Fitting a nanobody to the helix and strand of TonB

A helix lying beside a beta strand sets a binder two chemical tasks. The strand offers backbone groups that need precisely aligned hydrogen-bond partners, while the helix presents a mix of greasy and polar side chains that must be covered without stranding the polar ones away from water. Here that surface belongs to the protein TonB from Kordiimonas, and the binder is a nanobody.

The target sequence is: MKLSTALKSALVAATALFAISSQATAADTMKSWQQALLRAVSQNQSYPRAALMREIEGKAKVRLIVAADGTITAHEVIEATGNDLLDREIPKLVAKLNPLPALPEGQTDMRIVLPLEWALQ

The starting nanobody is: EVQLVESGGGVVQPGGSLRLSCAASGSIFGINSMYWYRQAAGIERELIATITSGGSTDYVDSVKGRFTISRDNSENTMYLQMNSLRAEDTGLYYCAALVSGSGEYVLYWGQGTLVTVSS

The predicted pose of the binder on its target:
């Protein structure tokens, strides 16, 4: 079997990827976990059509309780928007977020308060 | 409560530079990590740079080598030096701070400063 430069490069790349993956630090995984959470919120948050058509905006704050395996075990609406159309989206969003990626090694749970916003540009 | 106020945005030509500032005030003793995000029209808000209280930094690939985050703890101010700006860097730039205390983390946002890169 002939070994090509491309084959040798692919073998080295695979070895490097495995080594890099196995040596990720807790600080790196915490930053990555936080980014994954914020991206998941962005991708799953919906602006209800009725609220959008009526140009209803709002801000809310929600506390998430996240277990080590990434499961959202509870949420608490700390500050609601005060509008039923928007506030009904909060539990729908939380359900779509579940489960999040596992917490970094050494974390048994996490409590995090997130600002949510429905705004027109 | 922590308040974050960004400044330094403006209009610049491609290849140009800008320096953004984020001044923190209020209950600042719990501030841990600070972040720069950006949001172009019609796109989700994207984390682009992180700095910890100890000065460790991280960047997304699209800004590595062009942007530098720094922090002056004596002034409670974070900076973003943006060099070699491109049209795709246009957007609202937000400062954020992660604050720890009483067994939880809280994320705070600034109001944003507009950066426009156009000829």
């Amino acid at each position: 079997m002939k070994l090509s430069t491309a084959l040798k490069s692919a073998l080295v790349a695979a070895t490097a990827l495995f080594a890099i993956s196995s040596q990720a630090t807790a600080a790196d995984t915490m930053k990555s976990w936080q980014q994954a959470l914020l991206r998941a919120v962005s991708q799953n948050q919906s602006y209800p059509r009725a609220a959008l058509m009526r140009e209803i905006e709002g801000k809310a704050k929600v506390r998430l309780i996240v277990a080590a395996d990434g499961t959202i075990t509870a949420h608490e609406v700390i500050e609601a928007t005060g509008n039923d159309l928007l506030d009904r989206e909060i539990p729908k969003l939380v359900a779509k977020l579940n489960p999040l990626p596992a917490l970094p090694e050494g974390q048994t749970d996490m409590r995090i308060v997130l600002p949510l916003e429905w705004a027109l540009q | 409560e922590v308040q974050l106020v960004e400044s330094g945005g403006g209009v610049v030509q491609p290849g140009g530079s800008l320096r953004l500032s984020c001044a923190a005030s209020g209950s600042i003793f719990g501030i841990n990590s600070m972040y720069w995000y950006r949001q172009a029209a019609g796109i989700e808000r994207e984390l682009i740079a992180t700095i910890t209280s100890g000065g460790s930094t991280d960047y997304v690939d699209s800004v590595k080598g062009r942007f530098t985050i720094s922090r002056d703890n004596s002034e409670n101010t974070m900076y973003l030096q943006m060099n070699s700006l491109r049209a795709e860097d246009t957007g609202l730039y937000y400062c954020a701070a992660l604050v720890s205390g009483s067994g939880e983390y809280v994320l705070y946002w600034g109001q944003g400063t507009l950066v426009t890169v156009s000829s």

All structures and binding effects described here are computed predictions, with no laboratory measurement behind them. Residues are numbered sequentially along each chain, without an antibody numbering scheme. Each round makes replacements in the reference, the best nanobody so far.

Round one changes valine 106 to isoleucine in CDR3, the nanobody's third binding loop. The valine rests against target Val113. For this replacement, predicted binding is lower, and the reference stays. The variant has no reliably modelled bound position, so it is only a guess that the extra carbon crowds the strand.

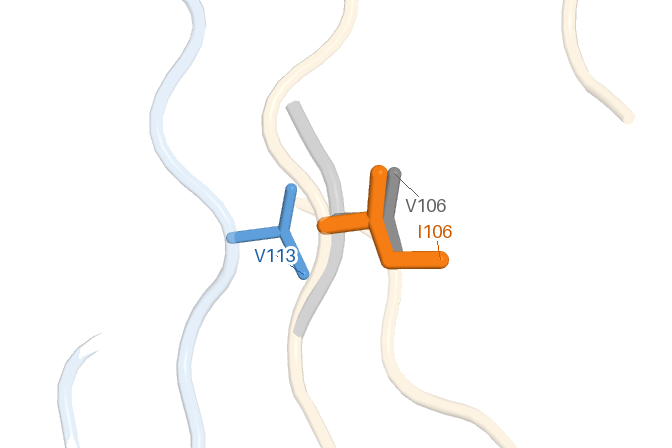
Valine 106 to isoleucine beside target Val113, with the old side chain in gray, the new one in orange and the target in blue. Here and below, any dashes link polar atoms that lie close in one sampled model; the text goes by what most predictions agree on, which may be fewer bonds.

Round two changes glutamate 104 to threonine and tyrosine 105 to alanine. Glu104 forms a salt bridge with target Arg63 and leans on target Arg111. Tyr105 pairs its backbone with target Arg111 and Val113 and touches Ile112 between them. The computed affinity trails that of the reference, and the pair is dropped. No dependable complex emerges, and either the lost charge or the lost ring could be responsible.

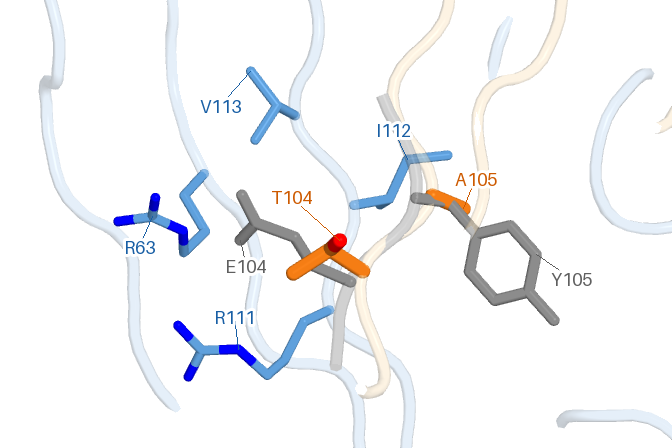
Glutamate 104 to threonine and tyrosine 105 to alanine, overlaid on the reference pose with target Arg63, Arg111, Ile112 and Val113.

Round three changes aspartate 58 to lysine and glutamate 104 to aspartate. Asp58, in CDR2, only grazes target Lys31, while Glu104 reaches target Arg63. In silico, the pair should lower affinity sharply, so neither is kept. The new contacts are uncertain. A lysine might repel target Lys31, and a shorter acid might fall short of its arginine partner.

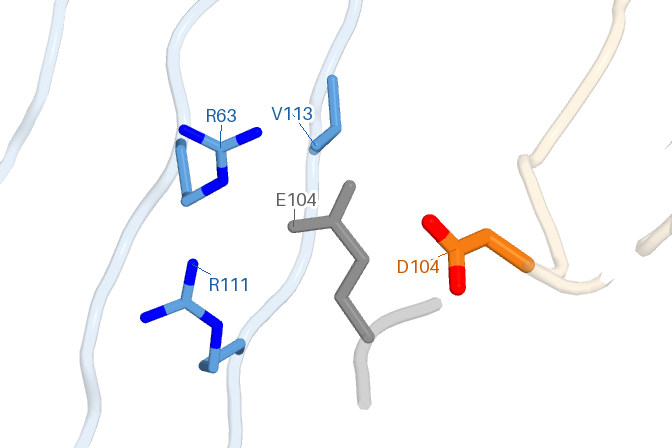
Glutamate 104 to aspartate, overlaid on the reference pose with target Arg63, Arg111 and Val113.

Round four changes leucine 98 to histidine and tyrosine 105 to arginine. Leu98, in CDR3, lies against Gln34 of the target helix, and Tyr105 runs along the target strand. The predicted effect is much weaker binding, and the reference stands. The variant cannot be placed with confidence. Both replacements put more polar groups at packing positions, which may make burial costly.

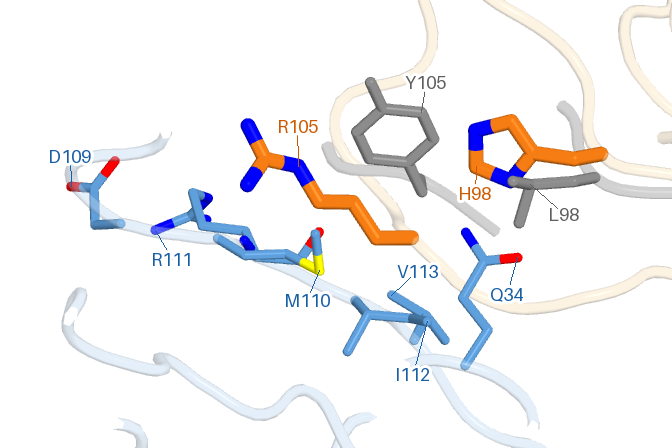
Leucine 98 to histidine and tyrosine 105 to arginine, overlaid on the reference pose near target Gln34, Arg111 and Ile112.

Round five changes glutamate 104 to tryptophan and leucine 107 to valine. Glu104 pairs with target Arg63, and Leu107 spans target Leu38 and Pro115. For this pair, modelled binding is far lower, and both are discarded. There is no trustworthy structure to consult, but tryptophan cannot form the salt bridge, and valine may be too short to touch both helix and strand.

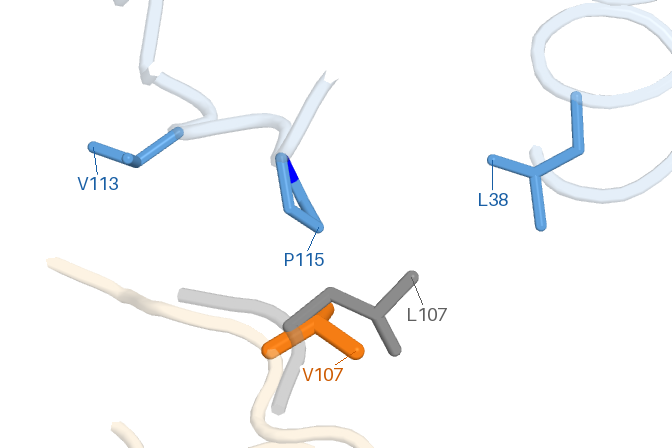
Leucine 107 to valine, overlaid on the reference pose with target Leu38, Val113 and Pro115.

Round six changes glycine 103 to phenylalanine, at a CDR3 position that just brushes target Arg111. The expected affinity falls below that of the reference, so glycine stays. No reliable contacts explain the loss, though the loop may need glycine's backbone freedom here.

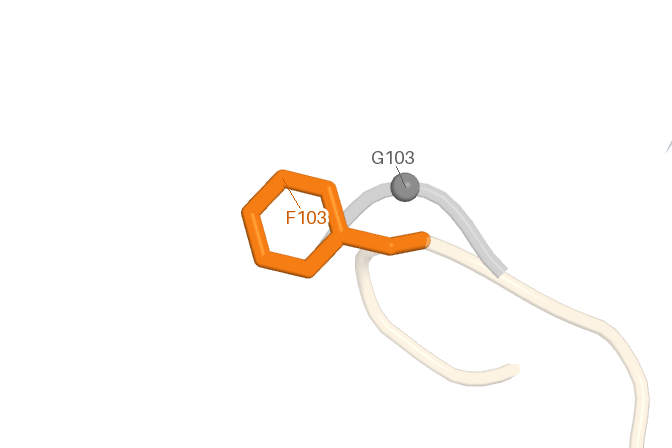
Glycine 103 to phenylalanine, with no target residue near enough to draw.

Round seven changes leucine 107 to phenylalanine, where the leucine meets target Leu38 and Pro115. In silico, this should lower affinity, and leucine is retained. The bound arrangement is unresolved. Since both residues are hydrophobic, the trouble is probably the size or shape of the flat ring.

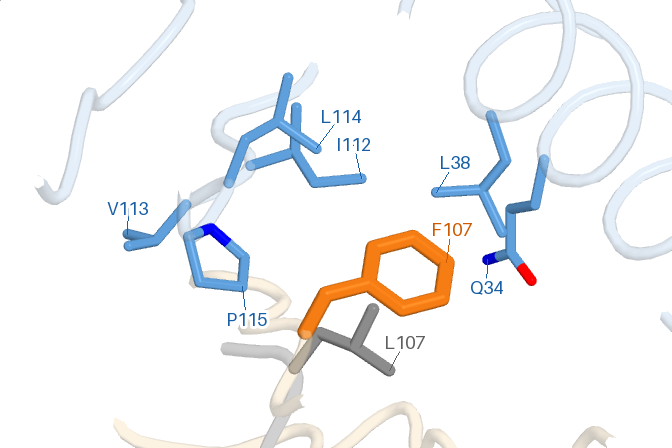
Leucine 107 to phenylalanine among target residues including Leu38, Leu114 and Pro115.

Round eight changes tyrosine 105 to aspartate, replacing the residue that sits against target Ile112. The expected effect is that binding gets much weaker, and the reference is unchanged. No convincing complex is predicted. A short, charged side chain would plausibly pay heavily for shedding water beside an isoleucine.

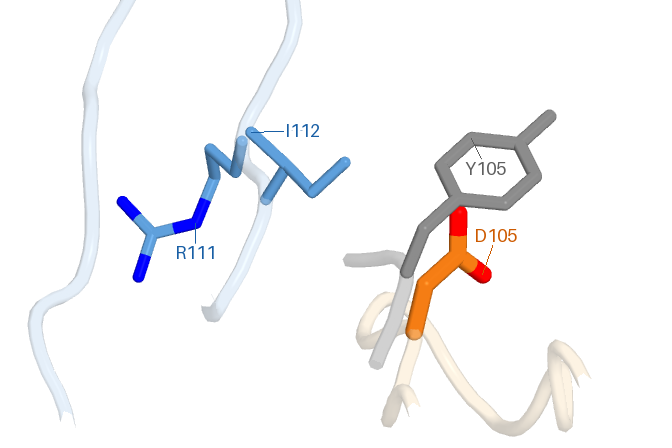
Tyrosine 105 to aspartate, overlaid on the reference pose with target Arg111 and Ile112.

Round nine changes tyrosine 105 to alanine alone, at the same contact with the target strand. Predicted binding is far lower, and tyrosine stays. The model settles on no clear placement. Alanine can still make backbone hydrogen bonds, so the loss suggests that side-chain packing supports the pairing. The drop is milder in round two, which hints that threonine at 104 does no further harm there.

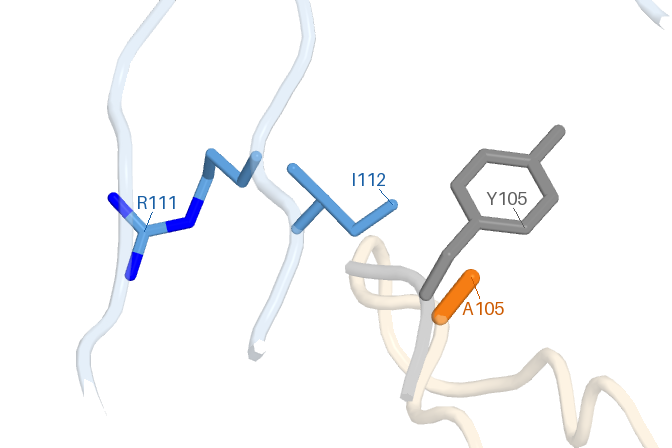
Tyrosine 105 to alanine, overlaid on the reference pose with target Arg111 and Ile112.

Round ten changes serine 56 to arginine and tyrosine 105 to asparagine. Ser56, in CDR2, makes glancing contact with target Lys31, and Tyr105 adjoins target Ile112. The computed affinity trails the reference by a wide margin, and the pair is set aside. The geometry is again uncertain. Asparagine may be too small and polar, and arginine may add repulsion near the target lysine.

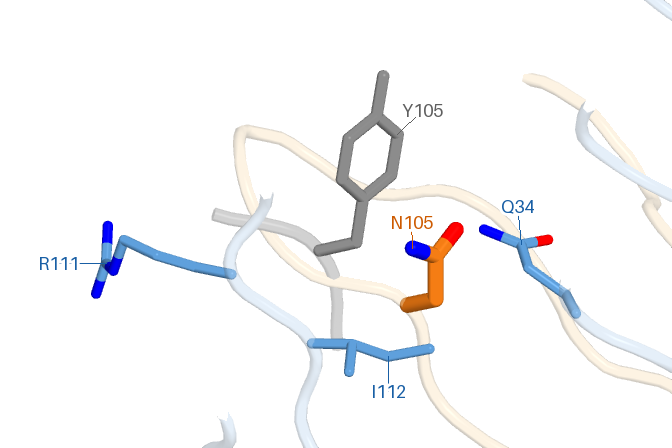
Tyrosine 105 to asparagine near target Gln34, Arg111 and Ile112.

Round eleven changes tyrosine 105 to leucine and valine 106 to threonine. The old residues contact target Ile112 and Val113, respectively. In silico, the pair should raise affinity greatly, and this variant becomes the reference. Leu105 keeps the backbone bonds to target Arg111 and Val113 and touches target Met110, while Thr106 still meets target Val113. Binder Asn32 and Ser33 gain hydrogen bonds to target Gln34, and binder Ser56 gains one to target Lys31. Leucine may supply greasy bulk in a shape that lets the other loops approach the helix, though this round alone cannot divide the credit.

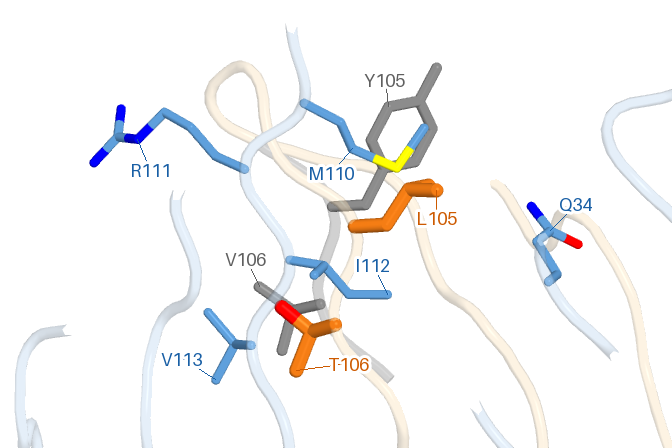
Tyrosine 105 to leucine and valine 106 to threonine, with target Gln34 and Met110 through Val113.

Round twelve changes serine 102 to glycine, at a CDR3 position with no lasting target contact. The predicted effect is stronger binding, and the glycine is carried forward. It makes no steady contact either, and binder Thr50 loses its touch on target Gln35, so contacts do not explain the gain. Glycine may let the loop turn with less strain.

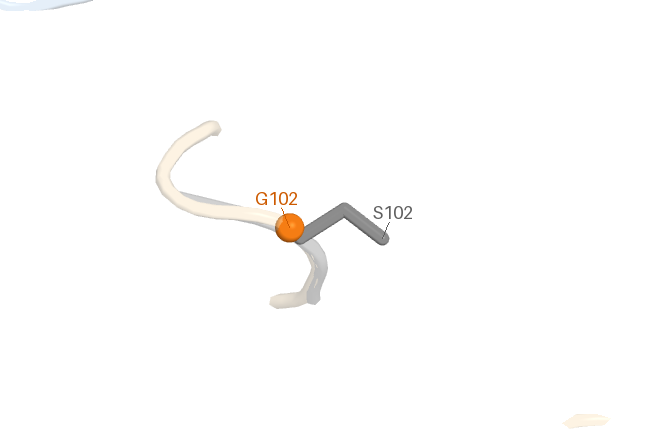
Serine 102 to glycine, with no target residue near enough to draw.

Round thirteen changes asparagine 32 to serine and leucine 105 to tyrosine. Asn32, in CDR1, hydrogen-bonds to target Gln34, while Leu105 pairs with the strand and now touches target Ile112. For this pair, predicted binding is much lower, and the reference holds. Ser32 has no steady partner. Tyr105 keeps the backbone pairing and contacts target Met110 and Ile112. The nanobody framework gains contacts with target Leu38, Ser42 and Pro115, but its Glu1 loses a salt bridge to target Lys61. The result fits a preference for leucine at 105, although the lost hydrogen bond may also matter.

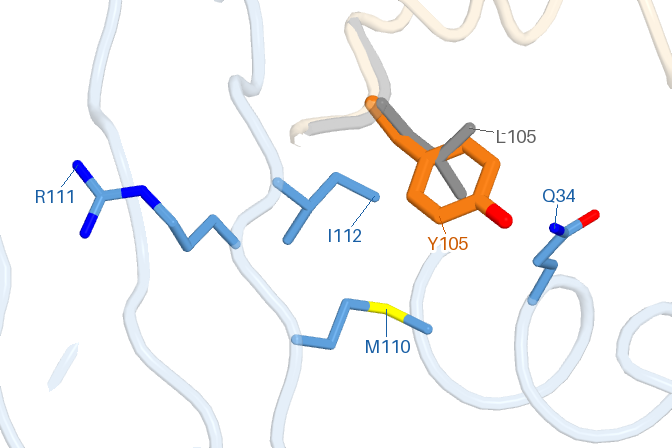
Leucine 105 to tyrosine near target Gln34, Met110, Arg111 and Ile112.

Round fourteen changes tyrosine 35 to alanine and threonine 106 to valine. Binder Tyr35, in CDR1, hydrogen-bonds to target Gln34 and presses on target Leu38, while Thr106 meets target Val113. The modelled affinity exceeds that of the reference, and both replacements are adopted. Ala35 still touches target Leu38, and Val106 keeps the strand contact. Binder Tyr37 now lies against target Leu38 and bonds to its backbone, and binder Arg45 gains a backbone hydrogen bond with target Ser42. Contacts from binder Glu1, Leu47 and Thr50 to target Lys61, Gln35 and Lys31, respectively, disappear. Removing the ring plausibly lets the helix settle against the framework.

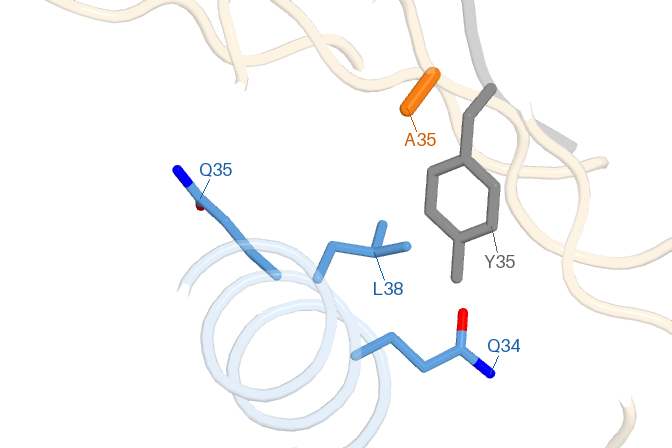
Tyrosine 35 to alanine facing target Gln34, Gln35 and Leu38.

Round fifteen changes valine 106 to threonine alone, beside target Val113. In silico, this should leave affinity about the same, so the reference keeps valine. Threonine preserves the contact, probably because its shape is so similar. Binder Ser33 adds a backbone hydrogen bond with target Gln34, and binder Glu104 reaches target Val113, without evident benefit. If this swap is equally neutral in earlier backgrounds, Leu105 drives the gain in round eleven and Ala35 the gain in round fourteen.

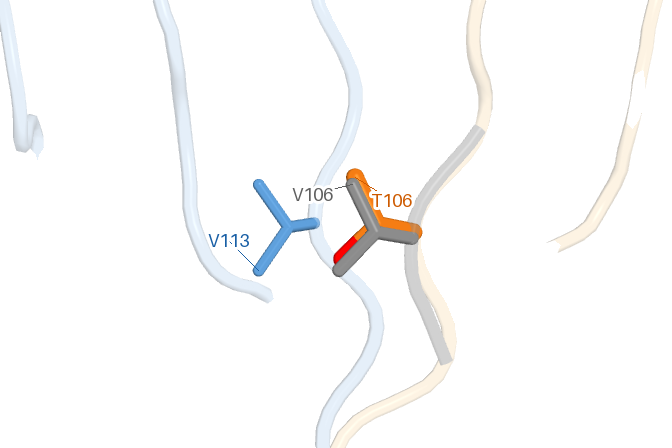
Valine 106 to threonine beside target Val113.

Round sixteen changes serine 33 to aspartate and valine 106 to glutamate. Binder Ser33 touches and hydrogen-bonds to target Gln34, and Val106 rests on target Val113. The computed effect is far weaker binding, and neither replacement is kept. Asp33 stays in contact but loses the hydrogen bond. Glu106 still touches target Val113 and forms a salt bridge with target Lys61, while binder Glu104 gains one with target Arg111. These bridges apparently fail to repay the lost bond or the cost of partly burying new charges.

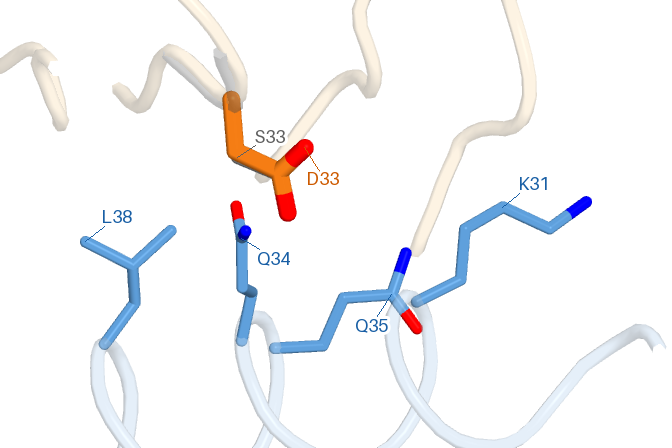
Serine 33 to aspartate, with the old binder overlaid on the new pose near target Lys31, Gln34, Gln35 and Leu38.

The best design overall is the one from round fourteen, which is predicted to bind far better than the start and has a confidently modelled interface. It differs from the start by carrying Ala35, Gly102 and Leu105.

Its sequence is: EVQLVESGGGVVQPGGSLRLSCAASGSIFGINSMAWYRQAAGIERELIATITSGGSTDYVDSVKGRFTISRDNSENTMYLQMNSLRAEDTGLYYCAALVSGGGELVLYWGQGTLVTVSS

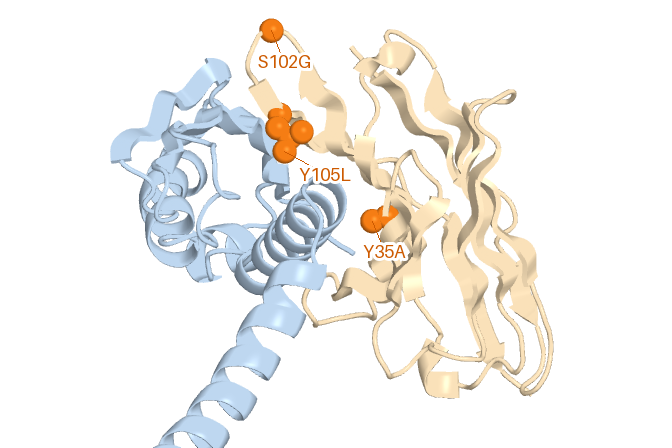
The final complex, with the target in pale blue, the nanobody in pale orange and side chains that differ from the start as orange spheres.

Along the target strand, the predictions favor a CDR3 that pairs backbone to backbone, supported by medium-sized hydrophobic side chains. In the final model, binder Leu105 bonds to target Arg111 and Val113 and leans on target Trp33. Binder Leu107 also bonds to target Val113 and nestles against target Val41, Leu114 and Pro115. Between these leucines, valine or threonine serves about equally well. Binder Glu104 pairs with target Arg63, though its value is never tested alone, and glycines are preferred at 102 and 103.

Against the helix, the predictions favor a small residue at binder position 35, with binder Tyr37, Leu47, Thr50 and Leu98 gathered around target Leu38. Polar partners complete this face, with binder Ser33 bonding to target Gln34 and binder Asp58 to target Gln35. The predictions argue against tiny, polar or charged residues at binder position 105, isoleucine at 106, phenylalanine at 103 or 107, and acids placed together at 33 and 106, even when new salt bridges form.